Engineer: The target is a DinB family protein from an Armatimonadota bacterium.

Target sequence: MTEFAEVWLFTRERLAGAWEDLDDRQLRWRPWRDAHSIAQMLAHVAGSEHYLGCRILGRDPHATPEDQRLDRAVIASFIEEQESFPFSDEELTKSFLSELLDRSAAIAREAIANPTMEQLQREFRSPLGPTITGRQALWRMAQHAAYHTGQIWIYRMSPEFPPASD

Starting minibinder: MDEEDDEKIIALMILLLILLQEMVIQLFKREMKESGEDPPELIKKGLKVMDSVDELMEMFMDRMMELEEEEEEEEQ

Predicted starting complex, target first:
Amino acid sequence: MTEFAEVWLFTRERLAGAWEDLDDRQLRWRPWRDAHSIAQMLAHVAGSEHYLGCRILGRDPHATPEDQRLDRAVIASFIEEQESFPFSDEELTKSFLSELLDRSAAIAREAIANPTMEQLQREFRSPLGPTITGRQALWRMAQHAAYHTGQIWIYRMSPEFPPASD
Amino acid sequence: MDEEDDEKIIALMILLLILLQEMVIQLFKREMKESGEDPPELIKKGLKVMDSVDELMEMFMDRMMELEEEEEEEEQ
Repeated sequence: MTEFAEVWLFTRERLAGAWEDLDDRQLRWRPWRDAHSIAQMLAHVAGSEHYLGCRILGRDPHATPEDQRLDRAVIASFIEEQESFPFSDEELTKSFLSELLDRSAAIAREAIANPTMEQLQREFRSPLGPTITGRQALWRMAQHAAYHTGQIWIYRMSPEFPPASD
Repeated sequence: MDEEDDEKIIALMILLLILLQEMVIQLFKREMKESGEDPPELIKKGLKVMDSVDELMEMFMDRMMELEEEEEEEEQ
């Protein structure tokens, strides 16, 4: 198992620990009106893994309307603040987010298992602008999961973060 | 072989990021108890620190890619 694969599995486990005990109400909570919710962060993580994994593997990341919609979650959550998030709060249930993250993890896992030199050297645009290599994309998937895990815990520390529903 | 060393360095940097995040989280837990500052403002500060750590990691990974390109050119 490559060092990247070990680290990515670790960061994914820590991500799961940050959100899997939350209910839908907690997942939807925003610390101010225009902030991203934890649910939106998780969909963004799934979209990023899907996009990067597909590009490393040489697959079309926009093959279905659902893939295209997921790609918009990657972009809308950060660069295009004026555009509404492509999933509503009602769609971003815990079960839906689990399915998205399981699907993106399967693609990411396939990309990290035994990447060829061609895959590692493949160049493509990252979702946020710069051209990156497949090697860079592998590293960024692990880093990106860790980054959003940190954001989730920052939200959870707020005294205004809602307690679990009765 | 050299790629394995680079992967170990990147892995260590990601683990250090996670450690730094935990330290930030512990500091903000203390600040929430002791500060009179509004919780949304403290969340904004915590998110900004996470952004800064993420930016540093991106700069590190970009620099590692530049060094790899230089090594490949020298081998040609």

Analyst: The structures and binding changes here are all computed predictions, not laboratory observations.

Engineer: Does the binder edit D54N raise, lower or preserve binding?

Analyst: It is predicted to preserve it, so the starting design remains the incumbent, our best so far. At this helix 2 position, both aspartate and asparagine hydrogen-bond to target Q143 and rest against target Y147. Those contacts apparently need no negative charge.

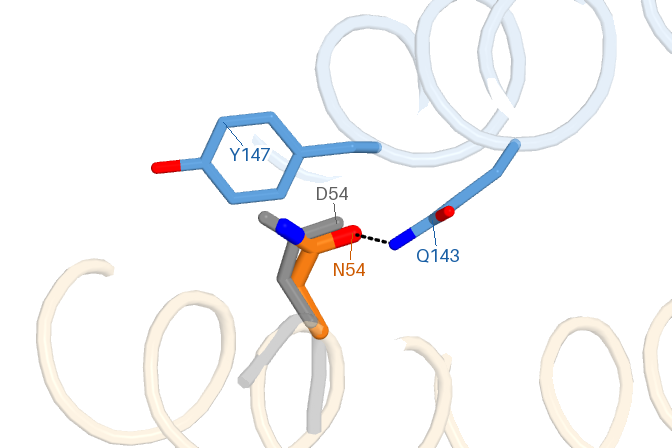
D54N beside target Q143 and Y147, with the old side chain in gray, the new one in orange and target residues in blue. Dashes in these pictures mark polar contacts in a single prediction; only those that persist from model to model count as bonds in the text.

Engineer: Is the binder worse than the incumbent after I43V?

Analyst: No, its modelled binding is about the same, and the edit is not kept. The helix 2 isoleucine touches target P31, W32, I154, Y155 and S158. Valine, a carbon smaller, no longer reaches I154 or S158, at no evident cost.

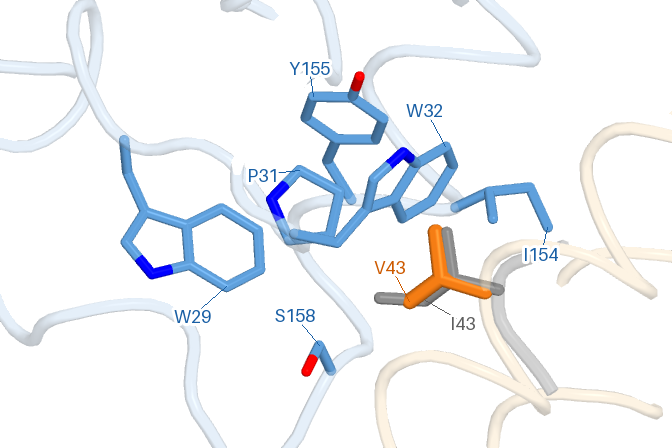
I43V with target W29, P31, W32, I154, Y155 and S158.

Engineer: Following P40E, how does the candidate compare with the incumbent?

Analyst: It is predicted to bind better and becomes the incumbent. The proline, early in helix 2, only grazes target P31, W32 and E160, whereas glutamate settles against W32. Its flexible chain may suit that broad aromatic ring. Helix 1 contacts shift too, with binder I10 and I14 meeting target F4, so the benefit may not be entirely local.

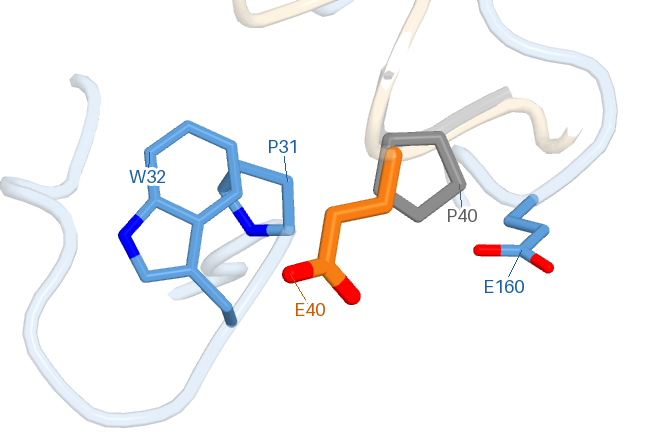
P40E with target P31, W32 and E160.

Engineer: With P40E in place, does D54N make this a better binder?

Analyst: No, the prediction is much the same, and aspartate stays. In this incumbent, binder D54 forms a salt bridge with target R140. Neutral asparagine gives that up but retains the hydrogen bond to target Q143 and the contact with Y147, which suggests the bridge is dispensable here.

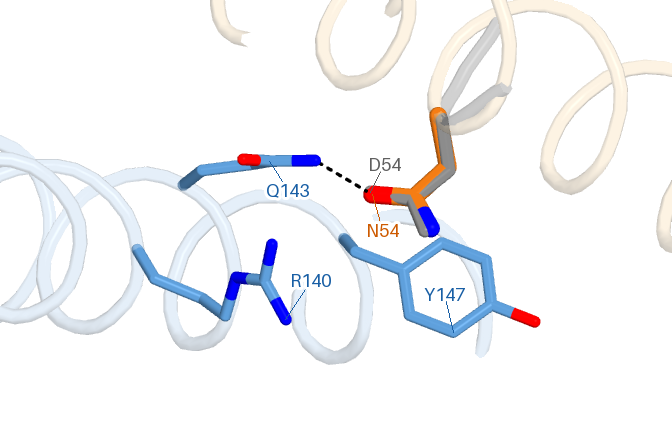
D54N with target R140, Q143 and Y147.

Engineer: Is the I43A candidate a weaker or stronger partner for the target?

Analyst: Neither, by the prediction, so isoleucine stays. Binder I43 now lies against target W29, P31, W32, I154, Y155 and S158, while alanine reaches only P31. As with valine, shedding contacts makes little difference. A side chain can look well nested without being essential.

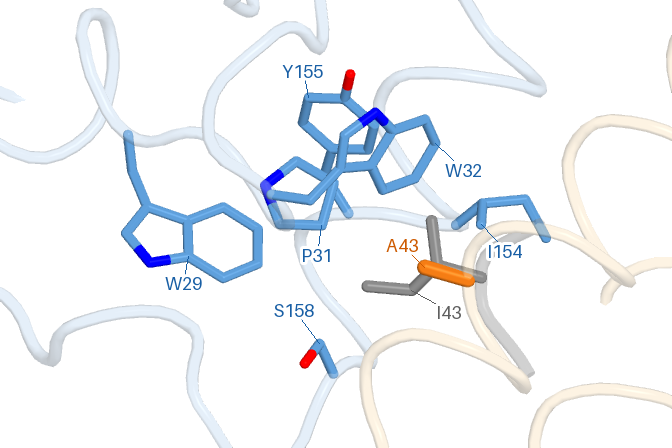
I43A with target W29, P31, W32, I154, Y155 and S158.

Engineer: Would swapping the incumbent for the D54W candidate improve our hit?

Analyst: No, it is computed to be a lateral change, and the incumbent stands. Tryptophan loses the salt bridge to target R140 but lies against Q143, H144 and Y147, with a backbone hydrogen bond to Q143. The position evidently has room for a large ring, whose packing may offset the lost charge pairing.

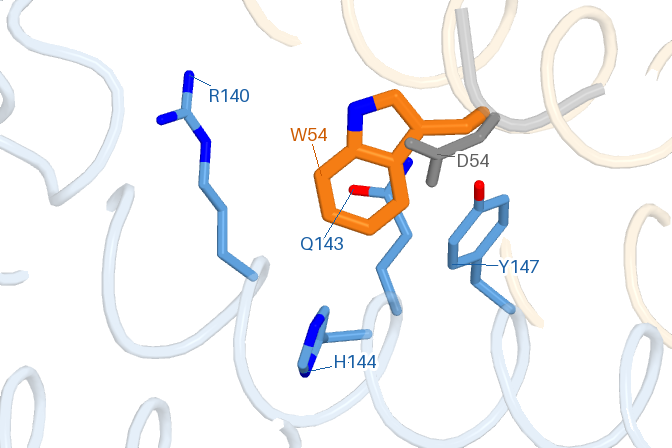
D54W with target R140, Q143, H144 and Y147.

Engineer: Does E58Q raise, lower or preserve binding?

Analyst: It raises predicted binding, and joins P40E in the incumbent. The helix 2 glutamate has a salt bridge with target R140, which glutamine hardly brushes, so the local contacts don't explain the gain. Elsewhere, binder E7, A11 and I14 come against target W139, while binder M64 leaves it and binder I10 and I14 leave target F4. One possible reading is that helix 1 sits better against the tryptophan, although D54N on the previous incumbent makes the same new contacts without benefit.

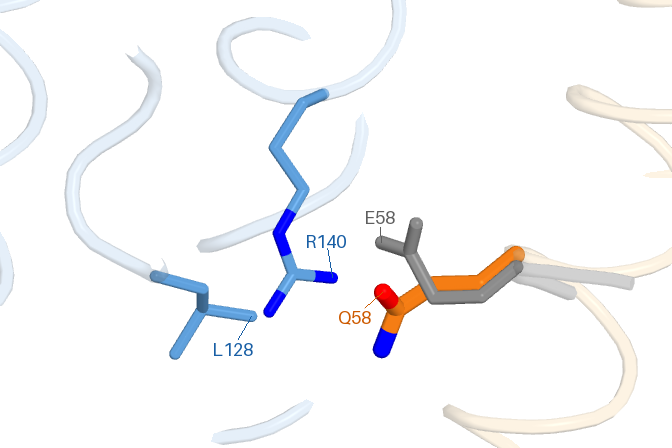
E58Q with target L128 and R140.

Engineer: Is the binder worse than the incumbent after E7F?

Analyst: Yes, it is predicted to bind far worse, and the edit is dropped. The helix 1 glutamate touches target E3, F4 and W139 and forms a salt bridge with R135. Phenylalanine retains only the E3 and F4 contacts, and binder A11 also parts from target W139. An uncharged ring cannot replace the bridge, which may help position this end of the helix.

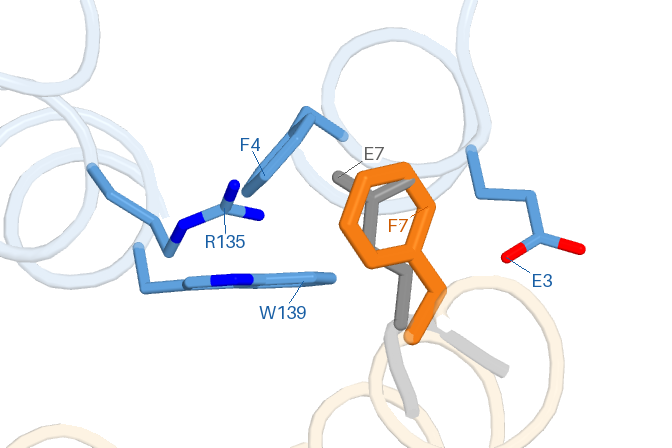
E7F with target E3, F4, R135 and W139.

Engineer: Following A11T, how does binding compare with the incumbent's?

Analyst: It is far worse in the model, so alanine stays. Its methyl group, on helix 1, sits against target W139. Threonine loses that contact and merely skims target E3 and F4, while binder E7 and K8 come away from target E3. A branched, polar side chain probably fits poorly where the helix runs so close to the target.

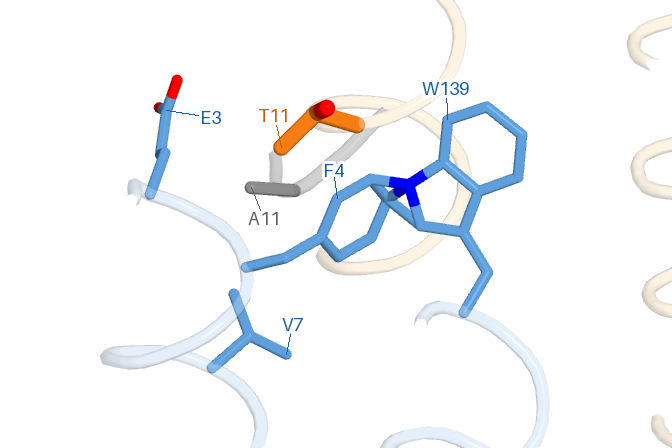
A11T with target E3, F4, V7 and W139.

Engineer: Does M61Y make this a better binder?

Analyst: No, a worse one by prediction, and methionine is retained. On helix 2, it leans on target W139. Tyrosine keeps that contact, adds a hydrogen bond to the W139 backbone and touches target R140. However, binder E7 and A11 both lose W139. The stiffer, bulkier ring may gain its own contacts at the expense of helix 1.

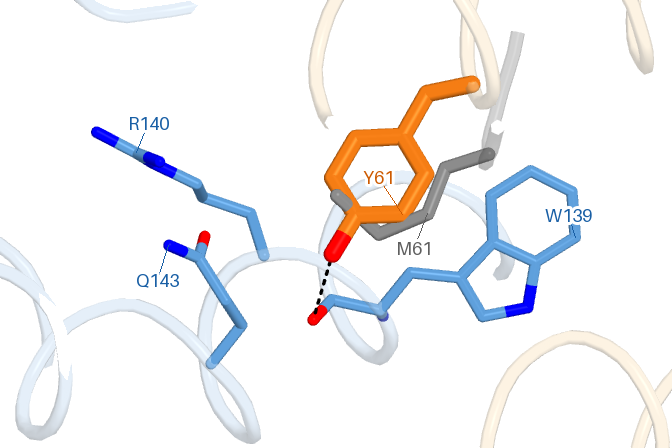
M61Y with target W139, R140 and Q143.

Engineer: Is the D51F candidate a weaker or stronger partner?

Analyst: Apparently neither, as modelled, so the incumbent is unchanged. The helix 2 aspartate hydrogen-bonds to target Y147, and phenylalanine rests against the same residue instead. Tyrosine offers both a hydroxyl and an aromatic face, so one kind of contact may substitute for the other.

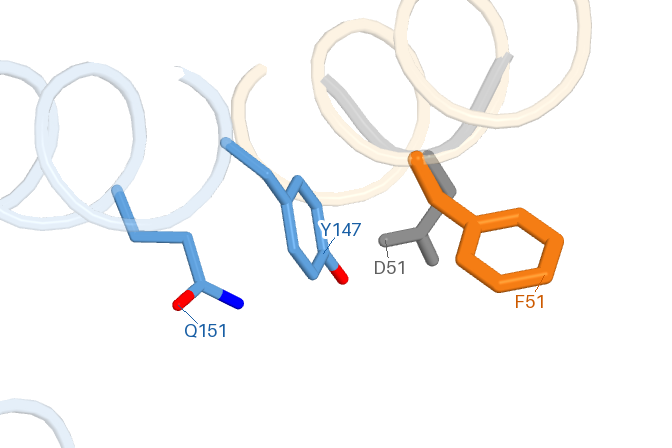
D51F with target Y147 and Q151.

Engineer: Would replacing the incumbent with the D54S candidate improve our hit?

Analyst: No, it is a predicted setback, and aspartate stays. Serine keeps the hydrogen bond to target Q143 and the contact with Y147 but loses the salt bridge to R140. Asparagine and tryptophan lose that bridge without penalty, so serine may simply fill too little space. Those candidates lack E58Q, though, and the bridge could matter more once binder position 58 no longer pairs with R140.

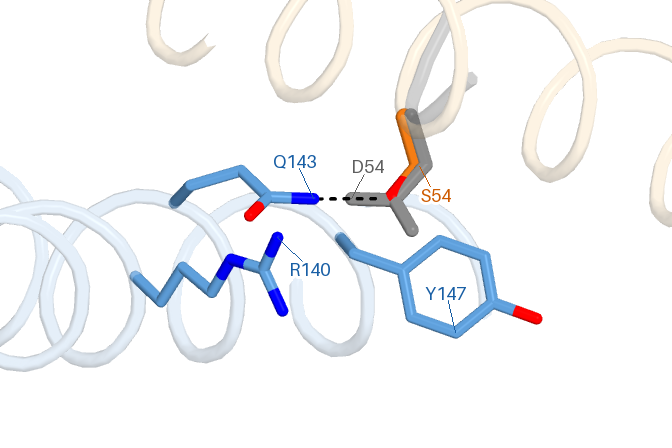
D54S with target R140, Q143 and Y147.

Engineer: Does Q21K raise, lower or preserve binding?

Analyst: It sharply lowers computed binding and is not carried forward. The helix 1 glutamine hydrogen-bonds to the backbone of target A146. Lysine loses that bond and makes only glancing contact with target Q143, A146 and Y147. A backbone partner demands precise geometry, which the amide seems to supply, while lysine may leave an unpaired charge in the interface.

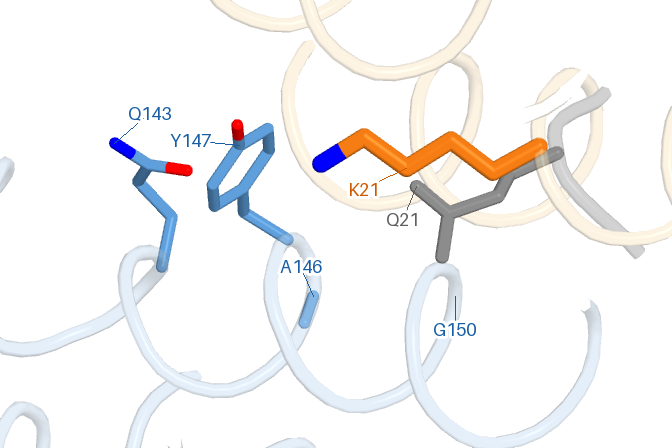
Q21K with target Q143, A146, Y147 and G150.

Engineer: Is the binder worse than the incumbent after E68K?

Analyst: No, it is expected to bind about the same, and glutamate stays. Late in helix 2, that glutamate forms a salt bridge with target R135. Lysine still touches the arginine but puts two positive charges close together. Tolerance of a charge reversal suggests this pairing contributes little, perhaps because water screens it at the interface's edge.

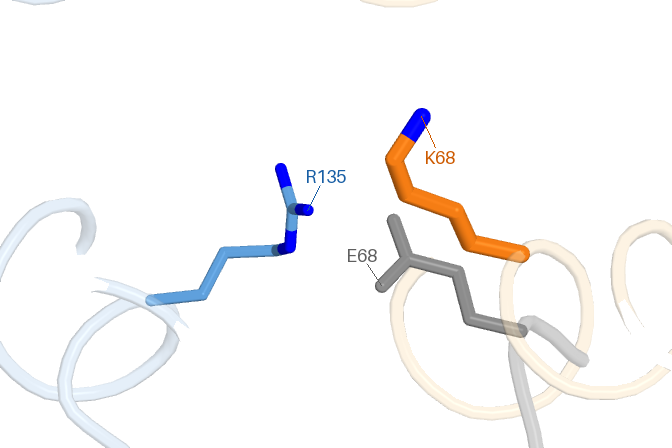
E68K with target R135.

Engineer: Following I25R, how does the candidate compare with the incumbent?

Analyst: Its predicted binding is far worse, so isoleucine remains. At this helix 1 position, both side chains touch target W153 and M157, so the contacts alone don't account for the drop. The likely problem is chemical: those partners are hydrophobic, and arginine's charge is costly to remove from water.

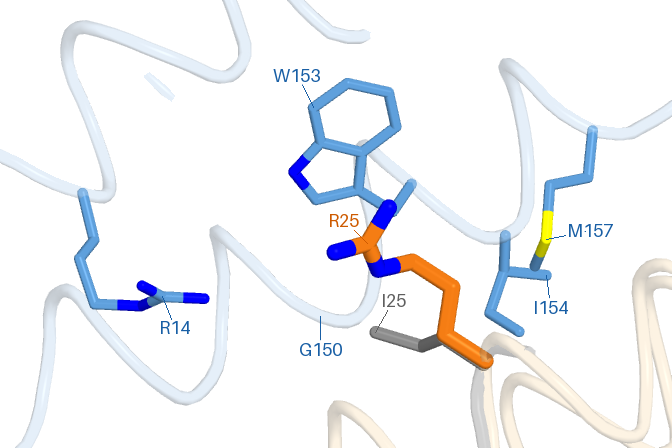
I25R with target R14, G150, W153, I154 and M157.

Engineer: Does A11F make this a better binder?

Analyst: No, a far worse one in the prediction, and alanine is kept. Phenylalanine gives up target W139 and lies against target E3, E6 and V7 instead. Binder E7 loses its salt bridge to target R135 and ends up near the like-charged target E3. Together with threonine, this suggests that extra bulk at binder position 11 unseats this stretch of helix 1.

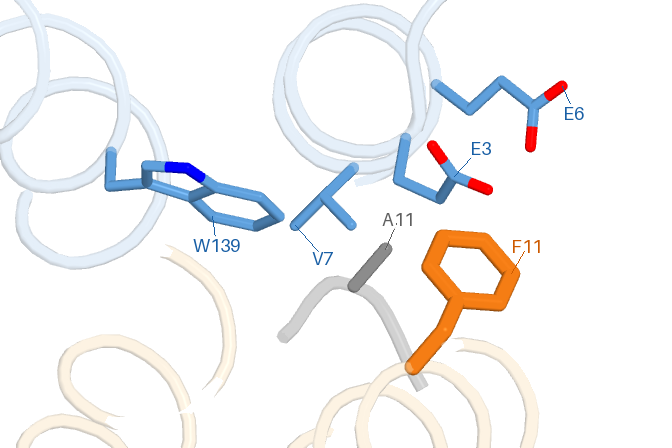
A11F with target E3, E6, V7 and W139.

Engineer: Which design is best overall?

Analyst: The one carrying P40E and E58Q. It is predicted to bind far better than the starting design, and its interface is modelled with confidence.

Final sequence: MDEEDDEKIIALMILLLILLQEMVIQLFKREMKESGEDPEELIKKGLKVMDSVDELMQMFMDRMMELEEEEEEEEQ

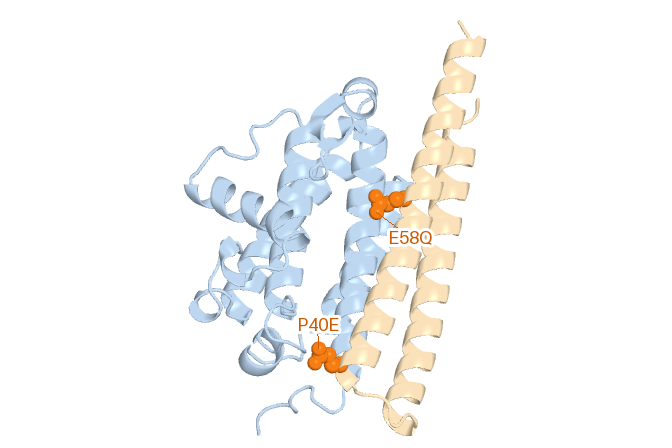
The final complex, with the target in pale blue, the binder in pale orange and the side chains changed by P40E and E58Q as orange spheres.

Engineer: What does this target want from a binder?

Analyst: The predictions place the most sensitive positions tried on binder helix 1. They favor glutamate at 7 to pair with target R135, a small alanine at 11 against target W139, glutamine at 21 to bond with the target A146 backbone, and hydrophobic isoleucine at 25 against target W153 and M157.

On helix 2, they favor glutamate over proline at 40 beside target W32, glutamine over glutamate at 58, and flexible methionine over tyrosine at 61. Binder position 54, facing target Q143 and Y147, accepts aspartate, asparagine or tryptophan, at least before E58Q. Binder positions 43, 51 and 68 tolerate the edits tried without gaining from them.

The predictions argue against bulk at binder position 11, a positive charge at 21 or 25, phenylalanine at 7 and serine at 54. They also caution against adding local contacts at the cost of helix 1's fit against target W139.